Scientist: A tryptophan on one of the target's loops stands out at this site, next to a run of hydrophobic strand residues. The target is a phytanoyl-CoA dioxygenase family protein from Alphaproteobacteria, possibly just one domain of it.

Its sequence is: MQFSRDGATSHQKNWGAFFVAFPSAHEWNVPCQGWHIDANYTSSLWPTCGVKTFALLGDVVPRGGGTQILNGSHRLVHRWFQTHPPPAGAKSSDMRQLLQSHPYIGDLHRAGEPEKRVARFIHRAEEVDGIPLQVIEMTGAAGDVFVLHPLVLHVAAPNKATEPRFLLSGGITTDLWGWGP

The starting minibinder, 69 residues long, is: MIEFSWKDIRFAFDQEKRTLTITVGDTSVTIDLRNNSSPILALPREEGKESNGSALKISAKGIEVLSRA

Predicted structure:
């Protein structure tokens, strides 16, 4: 995989970090830990520039270790931070704590019966302040690419298939703007 | 104009407009990177409705909003 610039040679150095999810004995679920955004964030850069990318290096079947995303969450996160801005110098843990203070995102982080969590978060879209929220699994064929808003909450999920899942997780940024001012 | 590709998927970043255009076959989508509060998914919608989609899936079948019913 390669990128090149029109009229000058320039490459994004990689399509991101390589991740493997090996087959797991754990019951497939909507994880209650690990939900995050990748975007660099400060109060002066809200929201950030660019896009998040995932590239599938092999087929990913349903429940086969595909990353889960919270559809609609970029709108929710944007609104939440506008009314609950992170303090200057906030660390990743502060950002995570602030996000989890939102009632819906808090519920997403509360442990519970896998079947009930799947029914609530995957099988149903729940409208929160006019924003439909629903967890969606990223499945597809080798070579598929997913492009996410930088504020989308996402998490690694168990792999119940028999093959390892291979993924490139990265981003496309504009060097002119960076991920901030 | 900066262009990149991944298999049959083409990306074009317009430095002046600060837009990213994603093309596969005869399907394309353009994302405005200047306004980070805008939905990534600029696929046509009914007038007056914002796209709720958080992600695009780009495959051999084209470009689609991941949240499609």
């Amino acid at each position: 995989m390669q990128f090149s610039r029109d009229g000058a040679t320039s490459h994004q150095k990689n399509w991101g970090a390589f991740f493997v999810a090996f087959p797991s004995a754990h019951e497939w679920n909507v994880p209650c830990q690990g939900w995050h955004i990748d975007a660099n964030y400060t109060s002066s850069l809200w929201p950030t520039c660019g896009v998040k990318t995932f590239a599938l290096l092999g087929d990913v079947v349903p429940r086969g270790g595909g990353t889960q995303i919270l559809n609609g969450s970029h709108r929710l996160v944007h609104r939440w931070f506008q009314t609950h801005p992170p303090p200057a110098g906030a660390k990743s843990s502060d950002m995570r704590q602030l996000l989890q203070s939102h009632p819906y995102i808090g519920d997403l982080h509360r442990a519970g019966e896998p079947e009930k969590r799947v029914a609530r978060f995957i099988h149903r879209a729940e409208e929160v302040d006019g924003i439909p929220l629903q967890v969606i699994e990223m499945t597809g064929a080798a070579g598929d690419v997913f492009v996410l808003h930088p504020l989308v909450l996402h998490v690694a999920a168990p792999n119940k298939a028999t093959e390892p899942r291979f993924l490139l997780s990265g981003g496309i940024t504009t060097d002119l703007w960076g991920w901030g001012p | 104009m900066i262009e990149f590709s991944w298999k049959d998927i083409r990306f074009a970043f317009d430095q002046e407009k600060r837009t990213l255009t994603i093309t596969v076959g005869d399907t394309s989508v353009t994302i405005d990177l200047r306004n980070n509060s805008s939905p990534i998914l600029a696929l046509p919608r009914e007038e007056g409705k914002e796209s709720n989609g958080s992600a695009l899936k780009i495959s051999a079948k084209g470009i689609e909003v991941l949240s499609r019913a």

Colleague: That tryptophan is the target's Trp15, and the binder's Trp6 and Phe11 rest against it. Further along, binder Leu56 and Ile58 pair backbones with target Val147 and Val145. Every structure and outcome here is computed, with no affinity measured.

Scientist: Each step edits the best design so far, the incumbent. The first is R34K+S54A, both in loops. Binder Arg34 lies against target Trp177, while Ser54 hydrogen-bonds to target Asn71, Gly72, His74 and His149 and touches Val152. Is the variant predicted to outperform the incumbent?

Colleague: No, it underperforms, and no reliable pose emerges. Alanine lacks the hydroxyl that reaches Gly72 and His74, a plausible cost, though the two edits can't be separated.

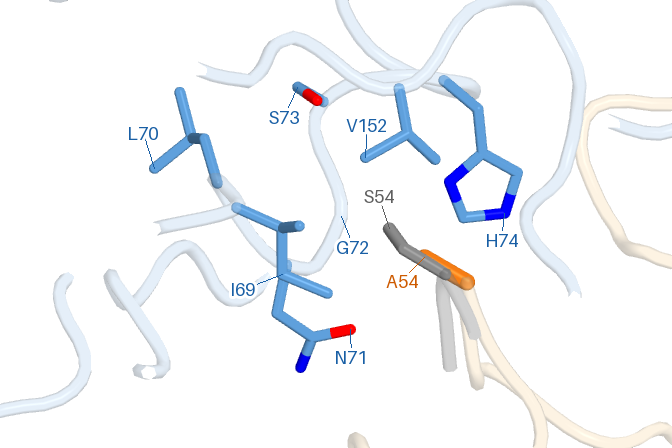
S54A near target Asn71, Gly72 and His74, with the old side chain gray, the new one orange and target residues blue. In every panel, a dashed line is a polar contact in that particular model; some don't hold up in repeat predictions, and the text doesn't count them.

Scientist: Take W6V+I58G. Trp6, on the binder's first strand, contacts target Met1, Trp15, Ala55, Leu57, Val145 and Leu168 and hydrogen-bonds to the Gly143 backbone. Binder Ile58 covers target Val145 and Val147. Does this leave predicted binding intact?

Colleague: No, it impairs it severely, and the binder can't be placed with confidence. Both edits remove hydrophobic bulk, and glycine may also loosen the paired strand. Either could be responsible.

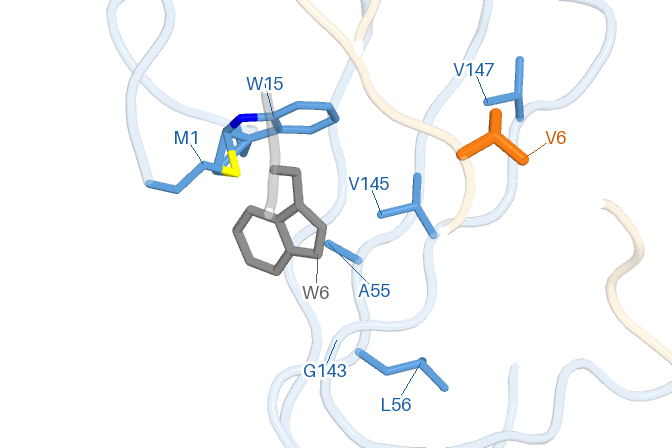
W6V laid onto the earlier pose, with target Trp15, Ala55 and Val145.

Scientist: Binder Ser67, in a loop near the chain's end, only grazes target Ile136. Hypothetically, would S67G make binding worse or better?

Colleague: Neither, by the prediction. Gly67 gains a backbone hydrogen bond to target Asn71, while binder Asn36 and Leu66 let go of target Thr48 and Ile69. The serine side chain seems to contribute little, and the incumbent stays.

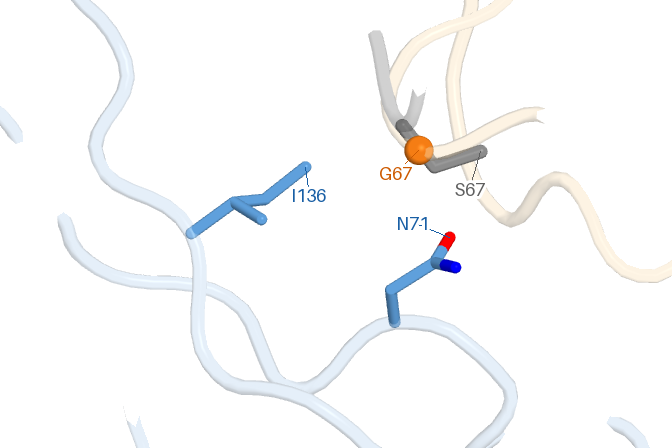
S67G with target Asn71 and Ile136.

Scientist: Binder Arg18, on the third strand, has no lasting target contact, and Arg34 still touches target Trp177. How would R18K+R34E change engagement?

Colleague: It strengthens predicted engagement, and both edits carry forward. Lys18 settles against target Thr174, while Glu34 has no consistent partner. The arginine's contact with Trp177 looks dispensable, but the gain could come from the new packing, the lower positive charge or both.

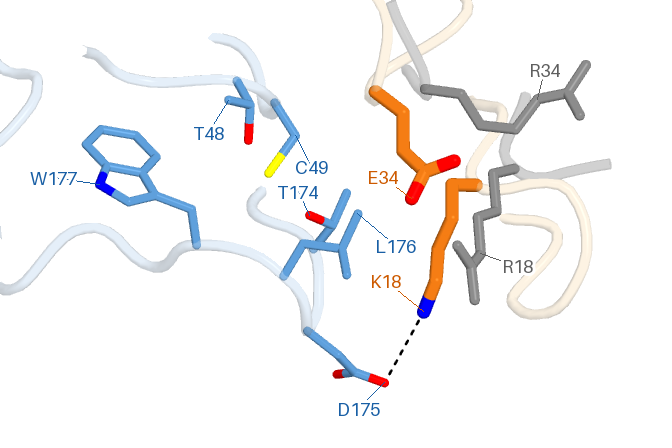
R18K+R34E with target Thr48, Cys49, Thr174 and Trp177.

Scientist: Consider S38T+I58W. Binder Ser38, in a loop, brushes target His78, and Ile58 sits on target Val145 and Val147. Better, worse or a tie?

Colleague: Much worse in the prediction, with no trustworthy pose. Tryptophan may be too bulky where the strands pair, and it lacks isoleucine's strand-favoring branch. Both variants that replace Ile58 fare badly, but each carries a second edit.

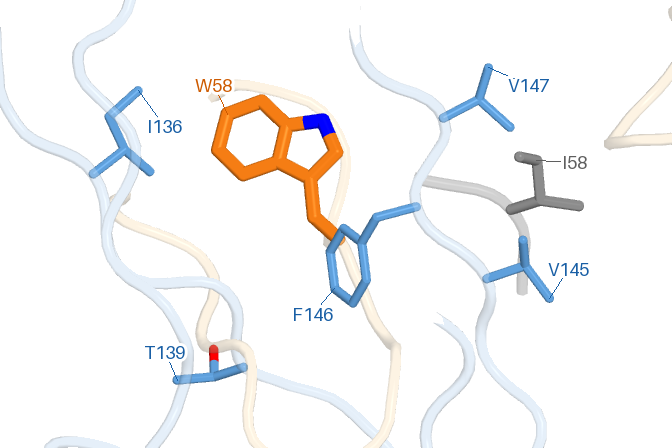
I58W laid onto the earlier pose, with target Val145, Phe146 and Val147.

Scientist: In the incumbent, the binder's loop residue Asn36 rests on target Thr48. Does N36F outperform it?

Colleague: No, it is predicted to underperform. Phe36 reaches target Trp46, Pro47 and His78 instead, and binder Leu66 slips off target Ile69. Touching more residues doesn't ensure a better fit, and this loop may suit a small polar side chain.

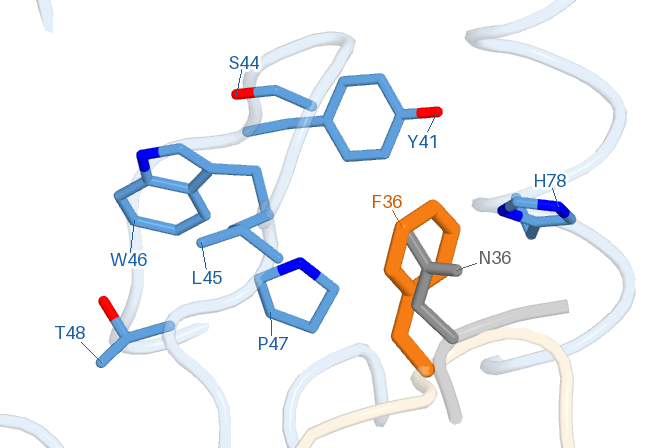
N36F with target Trp46, Pro47, Thr48 and His78.

Scientist: Binder Trp6 now touches target Phe3, Trp15, Ala55, Leu57, Val145 and Leu168, and still bonds to the Gly143 backbone. Does W6F leave binding intact?

Colleague: Yes, and the prediction improves, so Phe6 joins the incumbent. It gives up the hydrogen bond but packs against target Trp15, Ala55, Leu56, Leu57, Gly143 and Val145. Binder Ser5 gains a backbone hydrogen bond to Trp15, and binder Phe4 and Phe13 reach target Trp177. The smaller ring probably fills this hydrophobic pocket while letting the strand seat better.

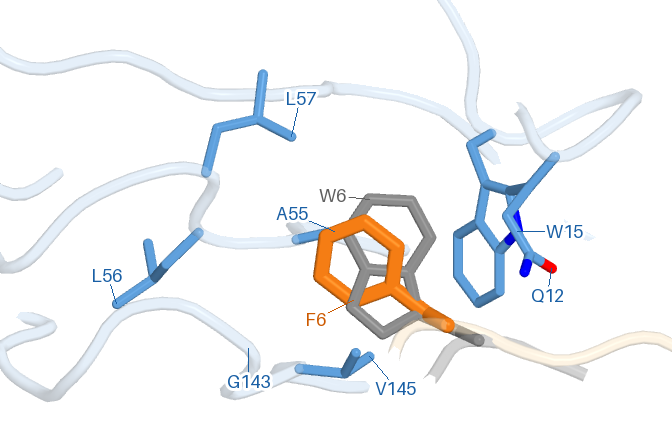
W6F with target Trp15, Ala55, Leu56, Leu57, Gly143 and Val145.

Scientist: The binder's own Ala55, on its fifth strand, touches target Leu148. Would A55L make things worse or better?

Colleague: Far worse, as modelled. Leucine keeps Leu148 and adds target Ile69 and Phe146. Binder Ser54 gains a hydrogen bond to target Asn71, while binder Pro39 loses target His74. Those contacts don't explain so large a drop, though crowding beside the paired backbones might.

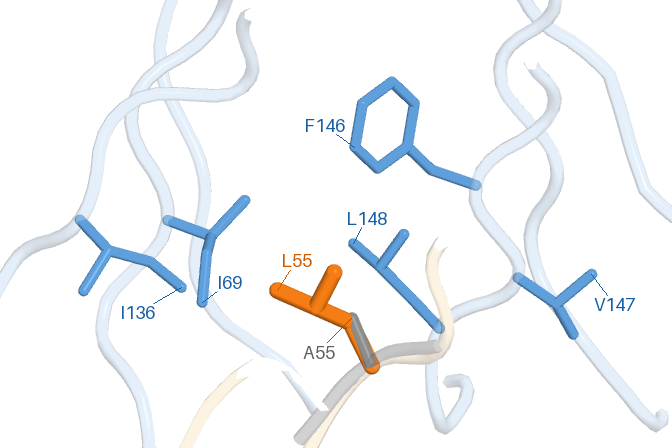
A55L with target Ile69, Phe146 and Leu148.

Scientist: Binder Gln15, in a loop, hardly reaches target Trp179. How would Q15E change engagement?

Colleague: It leaves predicted engagement about the same, so Gln15 stays. Glu15 just skims target Ala8, and binder Phe4 and Phe13 lose target Trp177 at no evident cost. This edge of the interface seems forgiving.

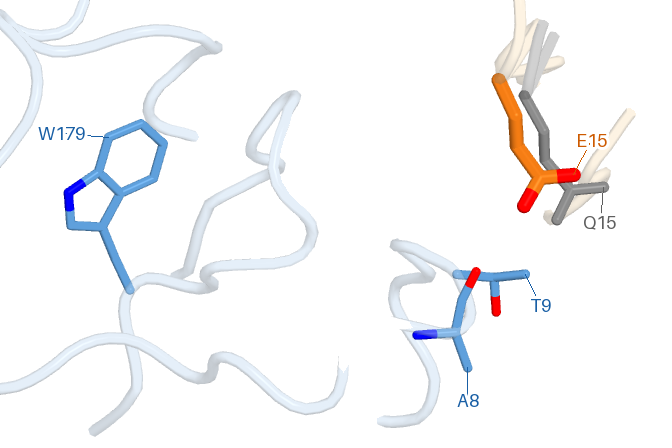
Q15E with target Ala8, Thr9 and Trp179.

Scientist: Phe13, on the binder's second strand, lies against target Trp177 and Trp179. How would you tag F13L: better, worse or tie?

Colleague: Better in the prediction, and it carries forward. Leu13 merely brushes target Thr173, but binder Phe11 gains target Ile172, and Ser54 adds a hydrogen bond to target Asn71. Binder Phe4 loses target Trp177, and Pro39 loses target His74. Shedding the ring may let its neighbors fit more closely.

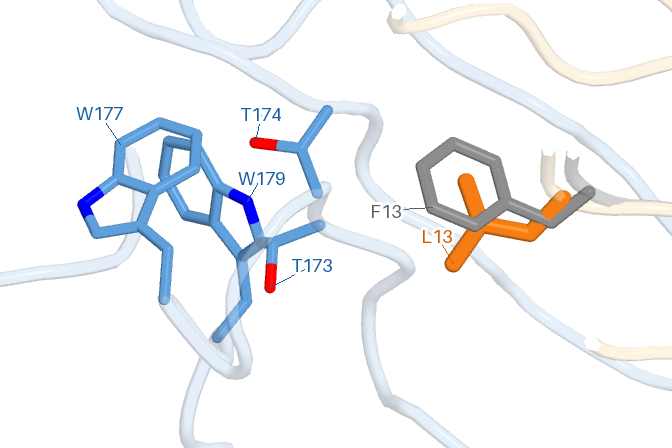
F13L with target Thr173, Thr174, Trp177 and Trp179.

Scientist: Binder Phe6 spans the target's pocket from Trp15 and Ala55 to Gly143 and Val145. Does F6L outperform the incumbent?

Colleague: No, its predicted binding is weaker. Leu6 keeps only Trp15, and binder Ser5, Lys7 and Phe11 lose their contacts with target Trp15, Gly143 and Val145, respectively. A new salt bridge from binder Glu50 to target Arg75 doesn't compensate. Leucine apparently can't fill the pocket as a flat ring does.

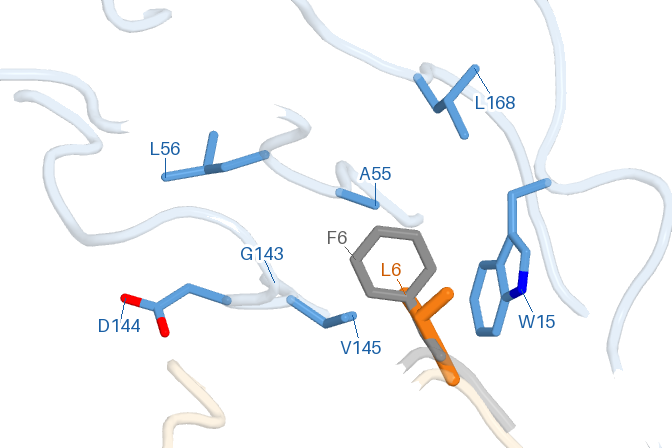
F6L with target Trp15, Ala55, Gly143 and Val145.

Scientist: Asn52, in a binder loop, hydrogen-bonds to the target's helical Arg75 and to the backbone of Pro132, which it also leans on. Does N52D leave binding intact?

Colleague: Yes, the prediction is essentially untouched, and Asn52 stays. Aspartate forms a salt bridge with Arg75 but loses Pro132, having no amide to donate to that backbone. Gain and loss probably cancel.

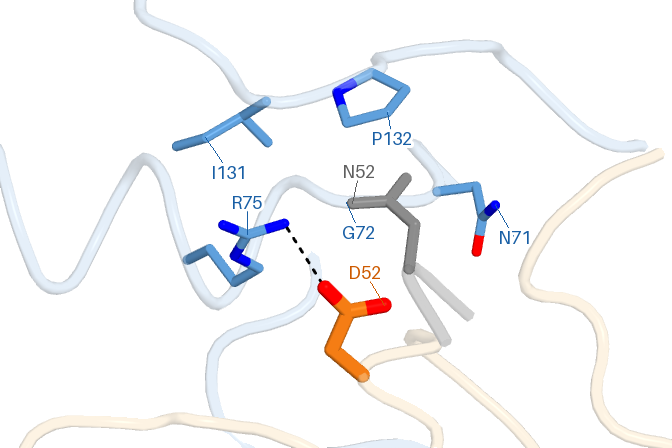
N52D with target Arg75 and Pro132.

Scientist: Next door, binder Gly53 makes only glancing contact with target Asn71 and His74. Would G53A be worse or better?

Colleague: Neither, as computed, so the incumbent keeps its glycine. Ala53 makes a backbone hydrogen bond to His74, and binder Pro39 meets target Arg75. There seems to be room for a methyl group but no reward for it.

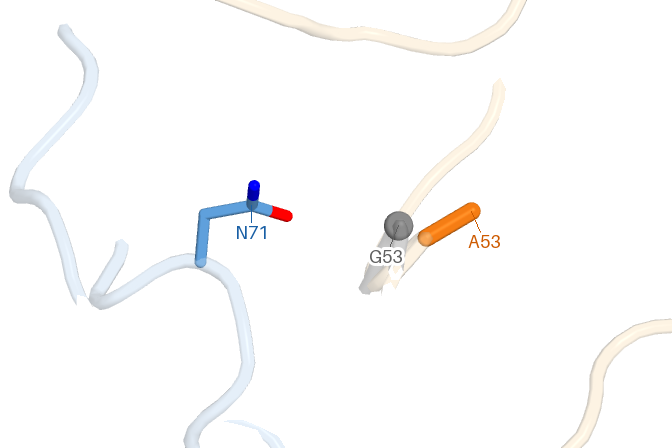
G53A beside target Asn71.

Scientist: Take F6V+L66W. Binder Phe6 occupies the pocket by target Trp15, and Leu66, in a loop, rests on target Ile136 and Phe146. How would engagement change?

Colleague: It is predicted to weaken. Val6 holds only Trp15 and Val145, and binder Ser5 and Lys7 lose their contacts again, as does one bond from Ser54 to target Asn71. Trp66 keeps the leucine's partners and bonds to the target's Glu137 backbone, while binder Glu50 and Lys57 form salt bridges with target Arg75 and Asp144. An underfilled pocket is the likely problem, given F6L, though Trp66's share is unknown.

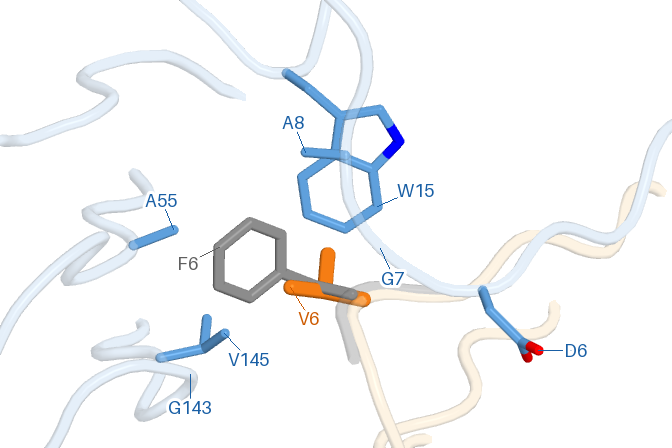
F6V with target Trp15, Ala55, Gly143 and Val145.

Scientist: F6A+I40V changes the same pocket residue along with binder Ile40, a loop residue lying on target His149. What tag does it get?

Colleague: Far worse, by the prediction, and the pose shifts. Ala6 touches only target Trp15, and Val40 scarcely reaches target Val147. Binder Phe4 moves from target Ile172 to Ala55, while binder Ile2 finds target Leu57 and Phe166. The strand seems to slide toward the vacated pocket, although I40V may add to the loss.

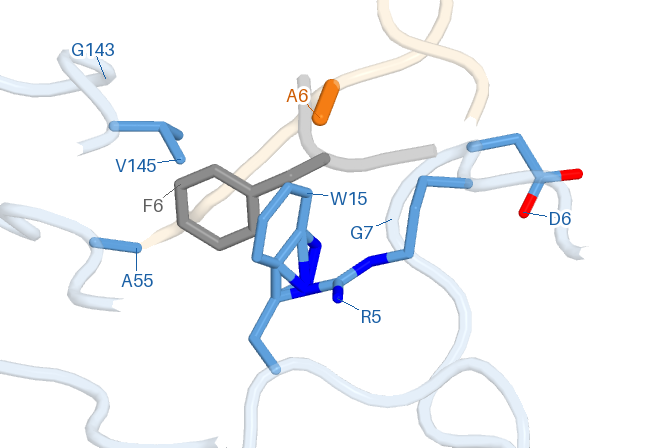
F6A with target Trp15, Ala55, Gly143 and Val145.

Scientist: Phe11, on the binder's second strand, touches target Trp15, Val145 and Ile172. Does F11T outperform the incumbent?

Colleague: No, it is predicted to underperform badly. Thr11 keeps Trp15 and Ile172 but not Val145. Binder Phe6 loses target Leu56 and Val145 while gaining Leu168, and binder Lys7 loses target Gly143. A small polar residue probably leaves this hydrophobic patch poorly covered and unsettles the neighboring ring.

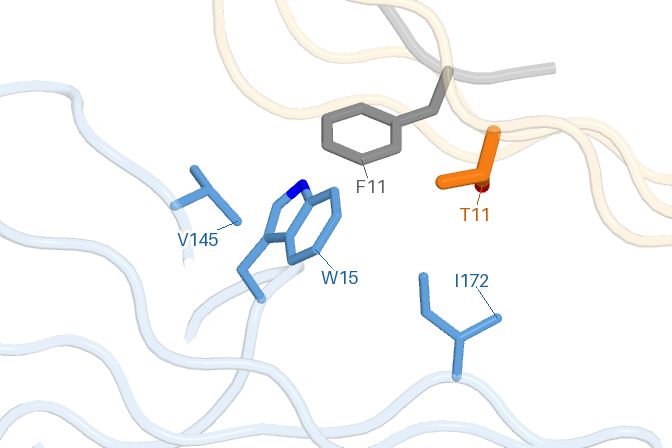
F11T with target Trp15, Val145 and Ile172.

Scientist: F11Y+L56A changes that same Phe11, along with binder Leu56, whose backbone pairs with target Val147. Does it leave binding intact?

Colleague: No, predicted binding is greatly impaired, with no dependable pose. Tyrosine may push a hydroxyl into hydrophobic surroundings, and alanine may give the paired strand less support. Neither edit is isolated.

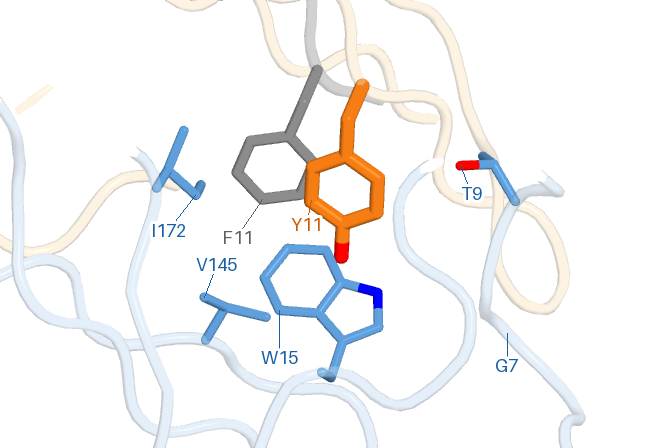
F11Y laid onto the earlier pose, with target Trp15, Val145 and Ile172.

Scientist: Which design comes out best overall?

Colleague: The one carrying W6F+F13L+R18K+R34E. It has a confidently modelled interface and is predicted to bind far better than the starting design.

Its sequence is: MIEFSFKDIRFALDQEKKTLTITVGDTSVTIDLENNSSPILALPREEGKESNGSALKISAKGIEVLSRA

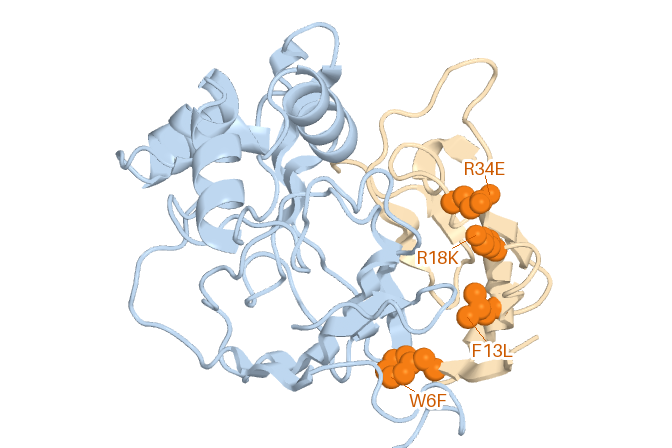
The final complex, with the target pale blue, the binder pale orange and side chains that differ from the start as orange spheres.

Scientist: So what does this target want from a binder?

Colleague: The predictions favor two phenylalanines, at binder positions 6 and 11, against target Trp15 and Val145. At 6, phenylalanine beats both tryptophan and leucine, and at 11, threonine is very costly. Nearby, leucine does better than phenylalanine at 13, and Lys18 with Glu34 helps as a pair.

They also favor keeping the strand that pairs with target Val145 and Val147, with a small alanine at binder position 55. Binder Leu56, Ile58 and the hydrogen-bonding Ser54 look worth preserving, though that evidence comes from paired edits. Binder positions 15, 52, 53 and 67 tolerate the modest changes tried.

Avoid underfilling the Trp15 pocket or adding bulk at binder positions 36 and 55, and don't count on an extra salt bridge to make up for lost hydrophobic packing.